The target is a FeoA family protein from Hippea, possibly a single domain of it.

Target sequence: MKLTNGEVGKSYIVASIDGGCIAKDRILKLGIIPGSTITIKRKAPLRGPFMVEVNGSDVVLGRGIASKIAIVEIK

Starting antibody Fv, with heavy (H:) and light (L:) chains each numbered sequentially: VH: QVHLEESGGGLVKPGGSLRLSCVASGFTFSSYQMSWIRQAPGKGLEWLSYIHKLGVPISNADSMKGRFTISRDNARSSLYLQVHSLRVEDTAVYYCARDARTNGGAGLIFDHWGQGTLVTVSS VL: QSALTQPPSASGTPGQRVTISCSGSSSNDDISDIHWYQQLPGTAPKLLIYSNNKRPSGVPDRFSGSRSGTSASLAISGLRSEDEADYYCAARYKFVVKAVFGTGTKVTVL

Co-folded model of the target and the binder:
Amino acid sequence: MKLTNGEVGKSYIVASIDGGCIAKDRILKLGIIPGSTITIKRKAPLRGPFMVEVNGSDVVLGRGIASKIAIVEIK
Amino acid sequence: QVHLEESGGGLVKPGGSLRLSCVASGFTFSSYQMSWIRQAPGKGLEWLSYIHKLGVPISNADSMKGRFTISRDNARSSLYLQVHSLRVEDTAVYYCARDARTNGGAGLIFDHWGQGTLVTVSS
Amino acid sequence: QSALTQPPSASGTPGQRVTISCSGSSSNDDISDIHWYQQLPGTAPKLLIYSNNKRPSGVPDRFSGSRSGTSASLAISGLRSEDEADYYCAARYKFVVKAVFGTGTKVTVL
């Protein structure tokens, strides 16, 4: 599933990163890599951006970038 | 002292199954990602499978074709590899290895290895 | 298939410097840092170098690693008979959780 399908207040683990070189580079520079824990703190209304927590820091992601991040549920 | 001890290897016929175990001691097992790596006689190292410290995600080498299943029991400090539909080319020493990184990213840097357990697949 | 490629063997006399190359495939922009493992005869591999050039505690400083682009090198200075072993480079892919080992190099001390 993609990060865009995640629920606010839930934590997930990054499984893989898709997209072109520019998107991948942006995602890596935010500290988001396979194996990272990512928590969705907020979804802006009307298909707006995501606020997520990664490595103890809040990061704002556009939905385009968020759709490139594959996640799995923590059980 | 960090220690990893594999067991469960042995002789098995083609088509058979085995469950390999790895018991960890000397460190907080539940804080570490783990992998299985194998080495056929006279051949190089082949990474097989990874499991996150929380039990998910799991990642497998394409060569495993869904025949191998990694799992862990953090309460028992144990790592497992269930191997099914074994073939002669699966004959190898199977190692468990600890990933050096604890901070949420998969490093796939194997800082400690067990002694290995030999699986021989033969008619 | 796209493995990390190493020479099958390397040799030297005691005291010499030996280098081992590790070359990736044409899609190497997708791999992370290079690590090196030593496997003495009949033993499990041991982490020798990680993150291109860093040594774990207990690894002598005569072992050194370097990286340039898609190629990496392990150097053994002051070669000793106990360095006779198989050496493997390794990496992970950047965007999926998968590892790859190099083809391996047997180092012989003459």
């Amino acid at each position: 599933m993609k990060l865009t399908n995640g629920e606010v207040g839930k934590s997930y683990i990054v499984a893989s990163i898709d997209g072109g070189c520019i998107a991948k580079d942006r995602i890596l520079k935010l500290g988001i890599i396979p194996g990272s824990t990512i928590t969705i703190k907020r979804k802006a209304p009307l298909r707006g951006p995501f606020m997520v927590e990664v490595n103890g820091s809040d990061v704002v992601l556009g939905r385009g970038i968020a759709s490139k991040i594959a996640i799995v549920e923590i059980k | 002292q960090v220690h990893l001890e594999e067991s469960g290897g042995g002789l098995v016929k083609p088509g058979g199954s085995l469950r390999l175990s790895c018991v960890a001691s000397g460190f907080t097992f539940s804080s570490y990602q783990m992998s299985w790596i194998r080495q056929a006689p006279g051949k190089g190292l082949e990474w097989l499978s990874y499991i996150h410290k929380l039990g998910v995600p799991i990642s497998n080498a394409d060569s495993m074709k869904g025949r191998f299943t990694i799992s862990r029991d953090n309460a028992r400090s144990s790592l497992y590899l269930q191997v099914h539909s074994l073939r002669v080319e699966d004959t190898a020493v199977y190692y468990c290895a600890r990933d050096a990184r604890t901070n949420g990213g998969a490093g796939l840097i194997f800082d400690h290895w067990g002694q290995g357990t030999l699986v021989t697949v033969s008619s | 298939q796209s493995a990390l490629t190493q020479p099958p063997s390397a040799s030297g006399t005691p005291g010499q410097r030996v280098t081992i190359s590790c070359s990736g495939s044409s899609s190497n922009d997708d791999i992370s840092d290079i690590h090196w493992y030593q496997q003495l005869p009949g033993t499990a591999p041991k982490l020798l170098i990680y993150s291109n050039n860093k040594r774990p505690s207990g690894v002598p400083d005569r072992f050194s690693g370097s990286r340039s682009g898609t190629s990496a090198s392990l150097a053994i200075s002051g070669l000793r008979s106990e360095d006779e072993a198989d050496y493997y480079c390794a990496a992970r892919y950047k965007f999926v959780v998968k590892a790859v080992f190099g083809t391996g190099t047997k180092v012989t001390v003459l």

Every structure and binding effect described here was predicted by computation, and none was measured.

## Design 1: H:H52F

H:His52, in CDR-H2, rested against Ile13 on a target strand (residues without a prefix are the target's). The H:H52F variant was predicted to bind worse. No reliable pose emerged, so the new contacts were unknown. The larger, nonpolar ring may have been hard to accommodate.

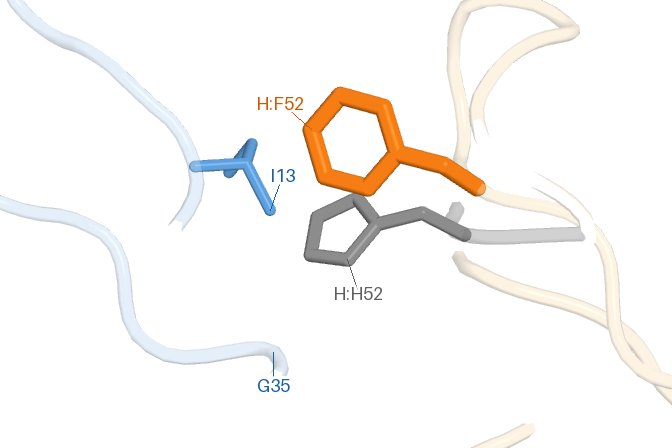
H:H52F beside Ile13 and Gly35, with the old side chain gray, the new one orange and target residues blue. These views use one predicted model apiece and draw its polar contacts as dashes; the discussion ignores those that don't recur across predictions.

## Design 2: H:P57R

H:Pro57, also in CDR-H2, lay against the strand residues Ile13 and Val72. When H:P57R was applied, predicted binding stayed about the same.

Arginine kept Ile13 but lost Val72, and the pose shifted. H:Asn103 met Ile33 and hydrogen-bonded with Ser36, while H:Gly104 made a backbone hydrogen bond with Thr37. Meanwhile, H:Ala106 lost its backbone bond to Pro34, and L:Phe95 let go of Ile17. These gains and losses may have cancelled.

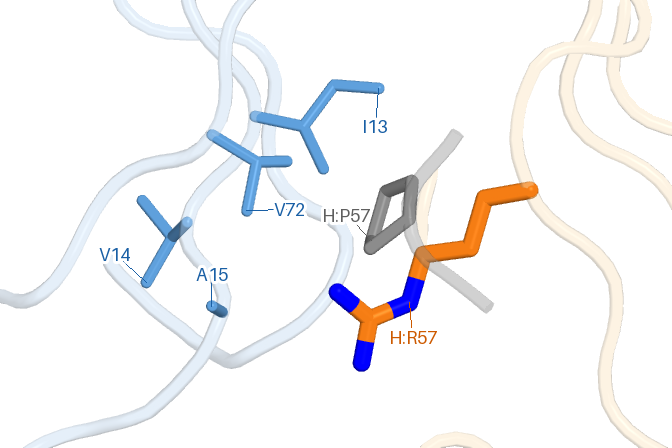
H:P57R with Ile13, Val14, Ala15 and Val72.

## Design 3: H:Q33S

H:Gln33, in CDR-H1, had no lasting contact with the target. For the H:Q33S variant, computed binding improved, making it the running best.

Serine did not engage the target either, but a backbone hydrogen bond appeared between H:Gly104 and Ser36. The effect was presumably indirect, perhaps because a smaller side chain gave neighbouring CDR-H3 room to settle.

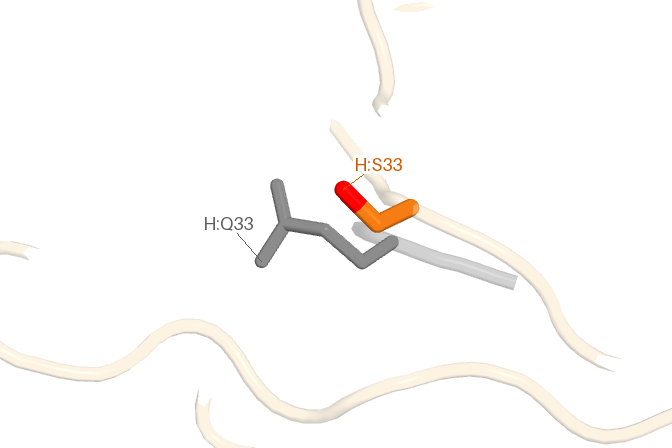
H:Q33S, with no target residue near enough to draw.

## Design 4: H:A106Y

H:Ala106, in CDR-H3, formed a backbone-to-backbone hydrogen bond with Pro34 in a target loop. Against the running best, H:A106Y won on predicted binding and was carried forward with H:Q33S.

Tyrosine leaned against Ile33, while both the Pro34 bond and the bond between H:Gly104 and Ser36 disappeared. Covering a hydrophobic side chain with a broad ring probably outweighed those losses. Exposed hydrogen bonds often contribute little, because water can replace either partner.

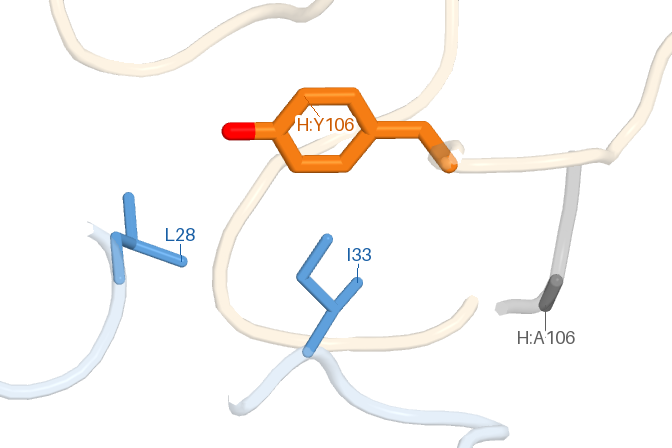
H:A106Y with Leu28 and Ile33, the old binder laid onto the new pose.

## Design 5: L:K94Y

L:Lys94, in CDR-L3, lay against Leu28 on a target helix. The predicted outcome for L:K94Y was a large loss of affinity.

The variant had no dependable pose to inspect. Lysine's flexible carbon chain can cover a leucine while its charged tip stays in water, an arrangement that a rigid ring may have been unable to copy.

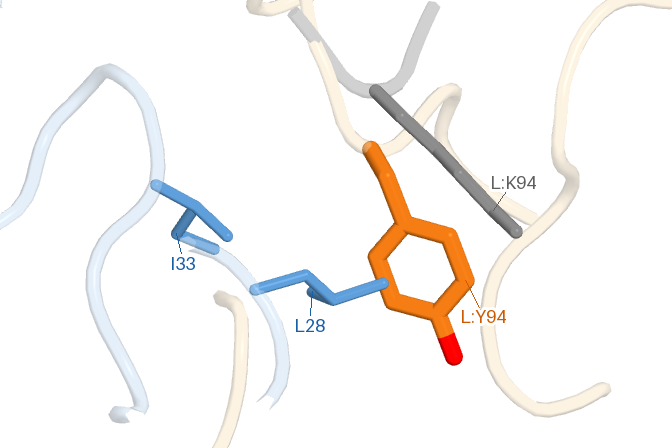
L:K94Y with Leu28 and Ile33.

## Design 6: L:F95L

L:Phe95, in CDR-L3, touched Ile17, Lys24 and Leu28, and its backbone hydrogen-bonded to that of Ile17. As for L:F95L, the binder ended up binding worse in the prediction.

Leucine reached the same residues, but the backbone bond was gone. That bond may have held the loop against the target strand, so keeping the side-chain contacts was apparently not enough.

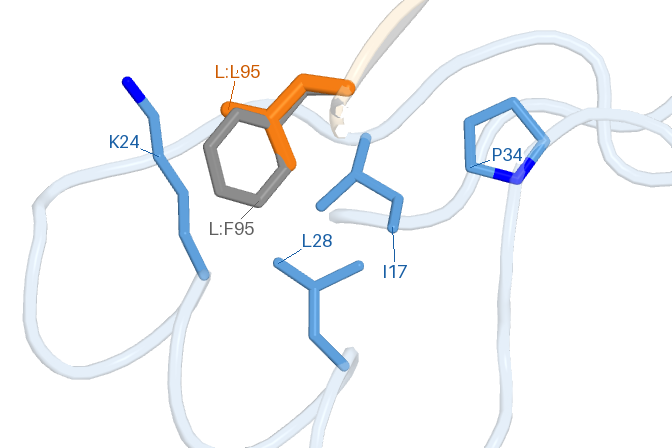
L:F95L with Ile17, Lys24, Leu28 and Pro34.

## Design 7: H:Y106W

H:Tyr106 covered Ile33 from CDR-H3. The H:Y106W variant was expected to bind about as well, and tyrosine stayed.

Tryptophan kept Ile33 and extended to Leu28, while H:Val56 picked up Lys75. Either aromatic ring seemed to cover Ile33 adequately, and the extra reach brought no evident benefit.

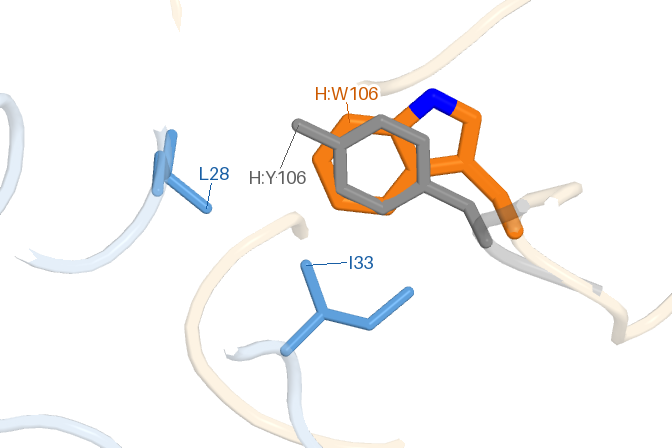
H:Y106W with Leu28 and Ile33.

## Design 8: H:P57L

H:Pro57 still sat against Ile13 and Val72 in the running best. When H:P57L was applied, modelled binding strengthened greatly, and the swap joined H:Q33S+H:A106Y in the running best.

Leucine kept both partners and added Ala15. Together these strand residues offered a nonpolar patch, which a branched hydrocarbon side chain probably filled better than proline's compact ring. Arginine also had length, but its charged end was less suited to such a surface.

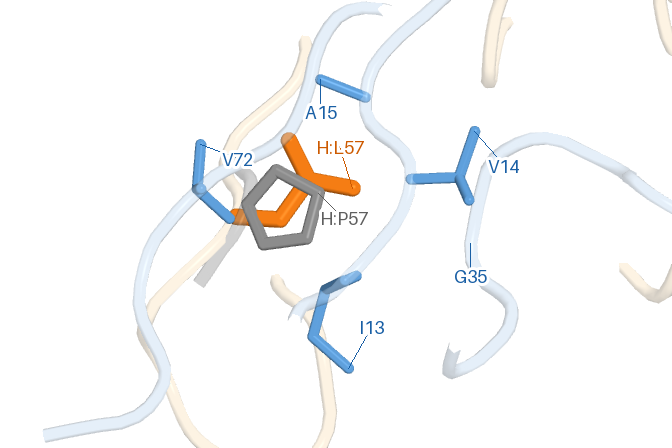
H:P57L with Ile13, Val14, Ala15, Gly35 and Val72.

## Design 9: L:F95I

L:Phe95 held its backbone bond to Ile17 and spanned Ile17, Lys24 and Leu28. For the L:F95I variant, predicted binding persisted essentially unchanged, so phenylalanine was retained.

Isoleucine lost Leu28 but kept Ile17, Lys24 and the backbone bond, and H:His52 gained contact with Gly35. The contrast with leucine suggested that the bond mattered more than reaching Leu28, although leucine had been tested before H:P57L was added.

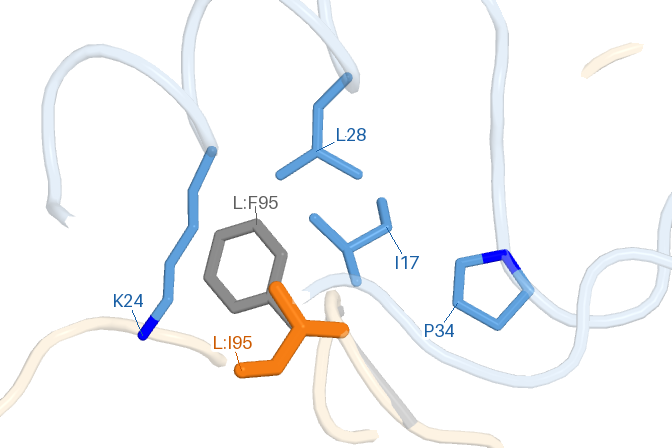
L:F95I with Ile17, Lys24, Leu28 and Pro34.

## Design 10: H:G104R

H:Gly104, in CDR-H3, only grazed the loop residues Ile33 and Asn55. Against the running best, H:G104R tied on computed binding and was not kept.

Arginine merely brushed Asn55. This position probably lay at the rim of the interface, where a long, charged side chain could remain in water at little cost or benefit.

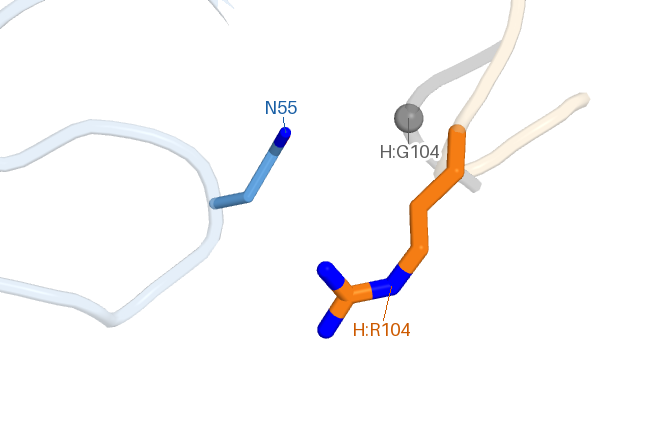
H:G104R beside Asn55.

## Design 11: L:F95Y

The ring of L:Phe95 lay across Ile17, Lys24 and Leu28, with its backbone bonded to Ile17. The prediction for L:F95Y was no real change in affinity, and the running best stood.

Tyrosine preserved all these interactions, including the backbone bond. Its added hydroxyl apparently neither obstructed the fit nor found a useful partner.

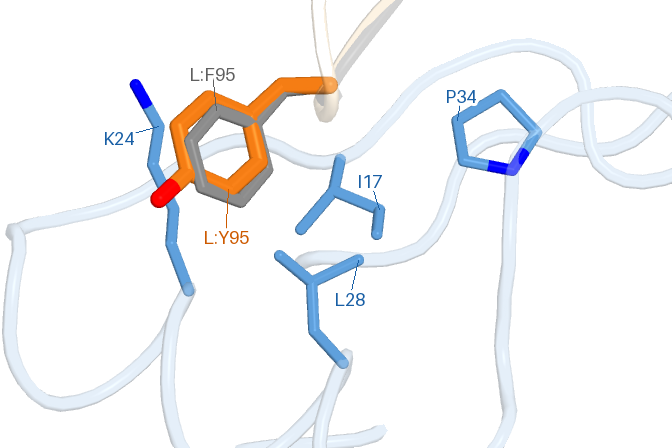
L:F95Y with Ile17, Lys24, Leu28 and Pro34.

## Design 12: L:R92Y

L:Arg92, in CDR-L3, hydrogen-bonded to the backbone of Pro34. As for L:R92Y, the binder was predicted to end up binding worse.

Tyrosine made no sustained target contact, and L:Lys94 came away from Leu28. A new salt bridge between L:Asp30 and Lys24, and contact between H:His52 and Gly35, did not compensate. Proline's backbone can only accept hydrogen bonds, and arginine's long, flexible donor probably reached that carbonyl in a way tyrosine could not.

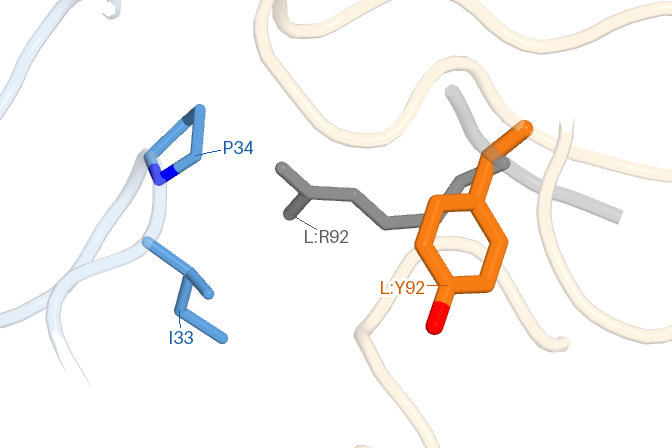
L:R92Y with Ile33 and Pro34.

## Design 13: L:V97L

L:Val97, in CDR-L3, nestled against Pro34. The L:V97L variant bound far worse in the model.

Leucine still touched Pro34, but CDR-H2 was disturbed. H:His52 lost a hydrogen bond it had by then formed with the Gly35 backbone, and H:Val56 traded Val72 for Ile74. The longer side chain may have wedged into a tight space and displaced the neighbouring loop. A chemically conservative swap can still be a poor geometric fit.

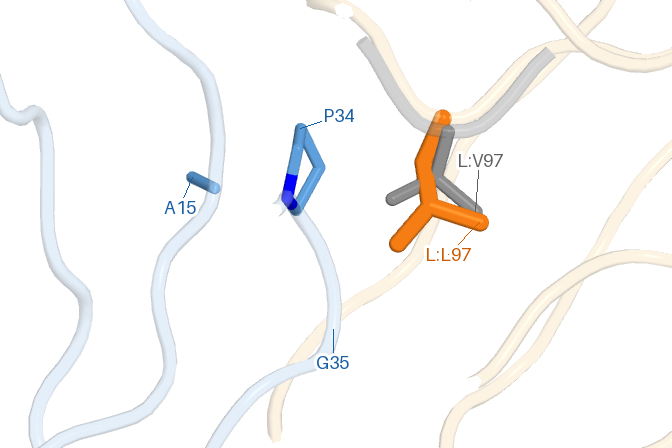
L:V97L with Ala15, Pro34 and Gly35.

## Design 14: L:F95V

L:Phe95 linked the strand at Ile17, where it made its backbone bond, to the helix at Lys24 and Leu28. When L:F95V was applied, expected binding held roughly steady, and the swap was set aside.

Like isoleucine, valine gave up Leu28 while keeping Ile17, Lys24 and the bond. Valine, isoleucine, phenylalanine and tyrosine all favor extended backbones more than leucine does, which might explain why they preserved the pairing with the strand.

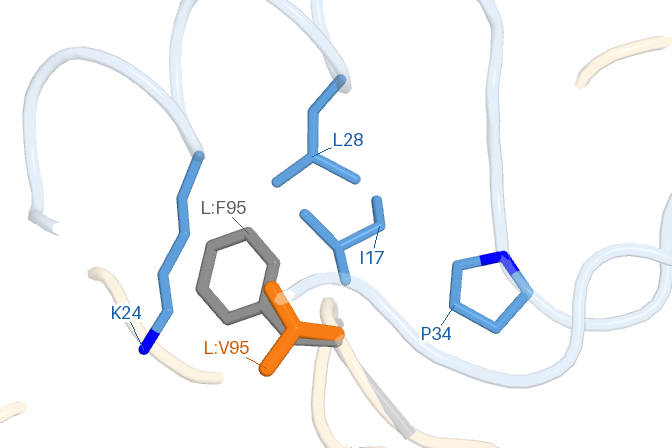
L:F95V with Ile17, Lys24, Leu28 and Pro34.

## Design 15: H:L57K

H:Leu57 covered Ile13, Ala15 and Val72 from CDR-H2. For the H:L57K variant, predicted binding deteriorated sharply.

No trustworthy pose was found. Lysine probably sacrificed leucine's close fit while bringing a charge to a nonpolar patch. This was consistent with arginine's earlier tie, which came against the less favorable proline and involved a shifted pose.

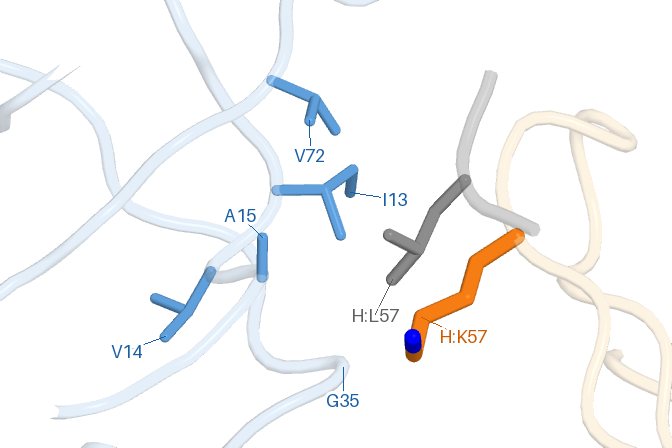
H:L57K with Ile13, Val14, Ala15, Gly35 and Val72.

## Design 16: H:G104N

H:Gly104 made only glancing contact with Ile33 and Asn55. Against the running best, H:G104N came out level on predicted binding, so glycine remained.

Asparagine settled against Asn55, but the closer contact brought no clear gain. As with arginine, the result suggested a peripheral position that tolerated polar side chains.

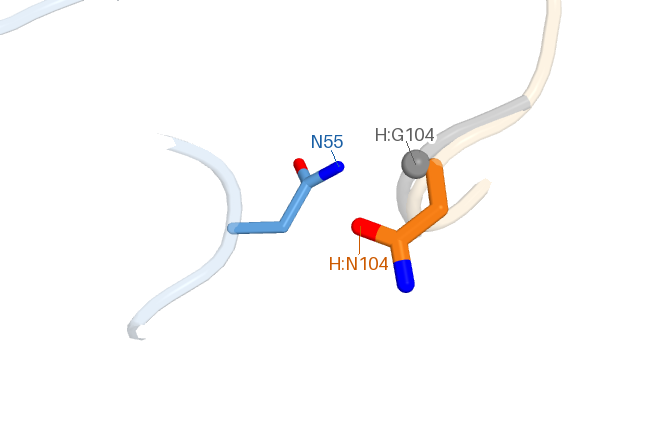
H:G104N beside Asn55.

## Design 17: H:H52N

H:His52 touched Ile13 and hydrogen-bonded to the backbone of Gly35. The computed outcome for H:H52N was little change in affinity, and histidine was kept.

Asparagine only skimmed Ile13 and lacked the Gly35 bond, and H:Val56 lost Val72. The contacts did not explain the tie. Taken with phenylalanine, it hinted that a small polar residue was easier to accommodate than a larger nonpolar one. It also suggested that losing the Gly35 bond was not the whole problem with L:V97L.

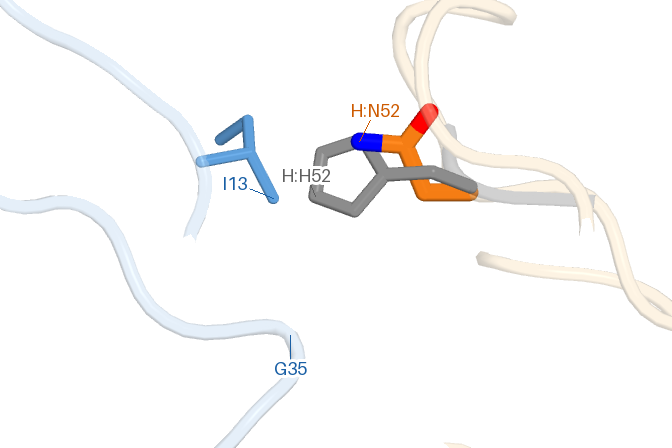
H:H52N with Ile13 and Gly35.

## Design 18: L:V96L

L:Val96, in CDR-L3, lightly brushed Ala15, Ser16 and Pro34. As for L:V96L, the binder ended up with weaker predicted binding.

Leucine remained marginally in touch with Ser16 and Pro34 and lost Ala15. So small a change in contacts hardly accounted for the result. Valine's branching near the backbone may have helped shape the loop between L:Phe95 and L:Val97.

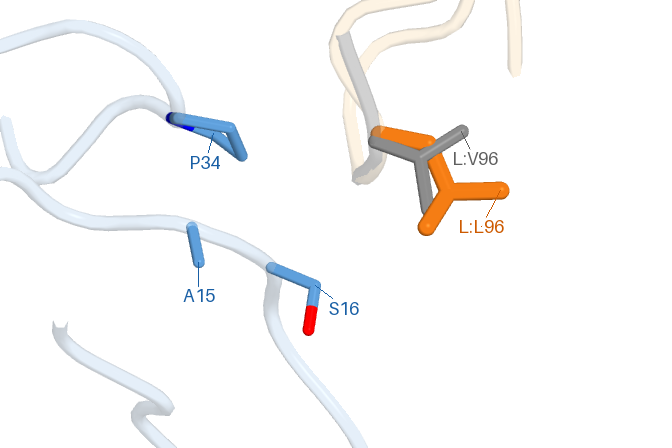
L:V96L with Ala15, Ser16 and Pro34.

## What the target wants from a binder

The overall best was design 8, carrying H:Q33S+H:A106Y+H:P57L. It had a confidently modelled interface and was predicted to bind far better than the starting antibody.

Final sequence: VH: QVHLEESGGGLVKPGGSLRLSCVASGFTFSSYSMSWIRQAPGKGLEWLSYIHKLGVLISNADSMKGRFTISRDNARSSLYLQVHSLRVEDTAVYYCARDARTNGGYGLIFDHWGQGTLVTVSS VL: QSALTQPPSASGTPGQRVTISCSGSSSNDDISDIHWYQQLPGTAPKLLIYSNNKRPSGVPDRFSGSRSGTSASLAISGLRSEDEADYYCAARYKFVVKAVFGTGTKVTVL

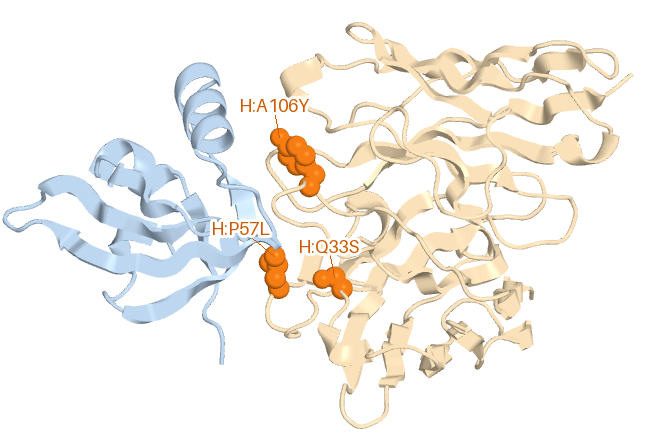
The whole final complex, with the target pale blue, the binder pale orange and side chains that differ from the start as orange spheres.

The predictions favored nonpolar coverage of the target's strands by CDR-H2. H:Leu57 over Ile13, Ala15 and Val72 gave the largest gain, flanked by H:Val56 on Ile13 and Val72 and by H:Leu54 on Ile74. Nearby, H:His52 met Ile13 and Gly35, although asparagine served about as well. Ile33 was best covered by an aromatic residue, tyrosine or tryptophan, at H:106. Serine was preferred to glutamine at H:33, outside the contact surface, while H:104 accepted glycine, arginine or asparagine.

In CDR-L3, the predictions favored a long hydrogen-bond donor, L:Arg92, for the Pro34 backbone, the flexible L:Lys94 against Leu28, and the compact L:Val97 against Pro34. At L:95, phenylalanine, tyrosine, isoleucine and valine were comparable, and all preserved the backbone bond to Ile17.

The swaps to avoid, by these predictions, were lysine in place of H:Leu57, phenylalanine at H:52, tyrosine at L:92 or L:94, and leucine at L:95, L:96 or L:97. Added hydrophobic bulk was favored where there seemed to be nonpolar surface left to cover, and disfavored where CDR-L3 already appeared to fit closely.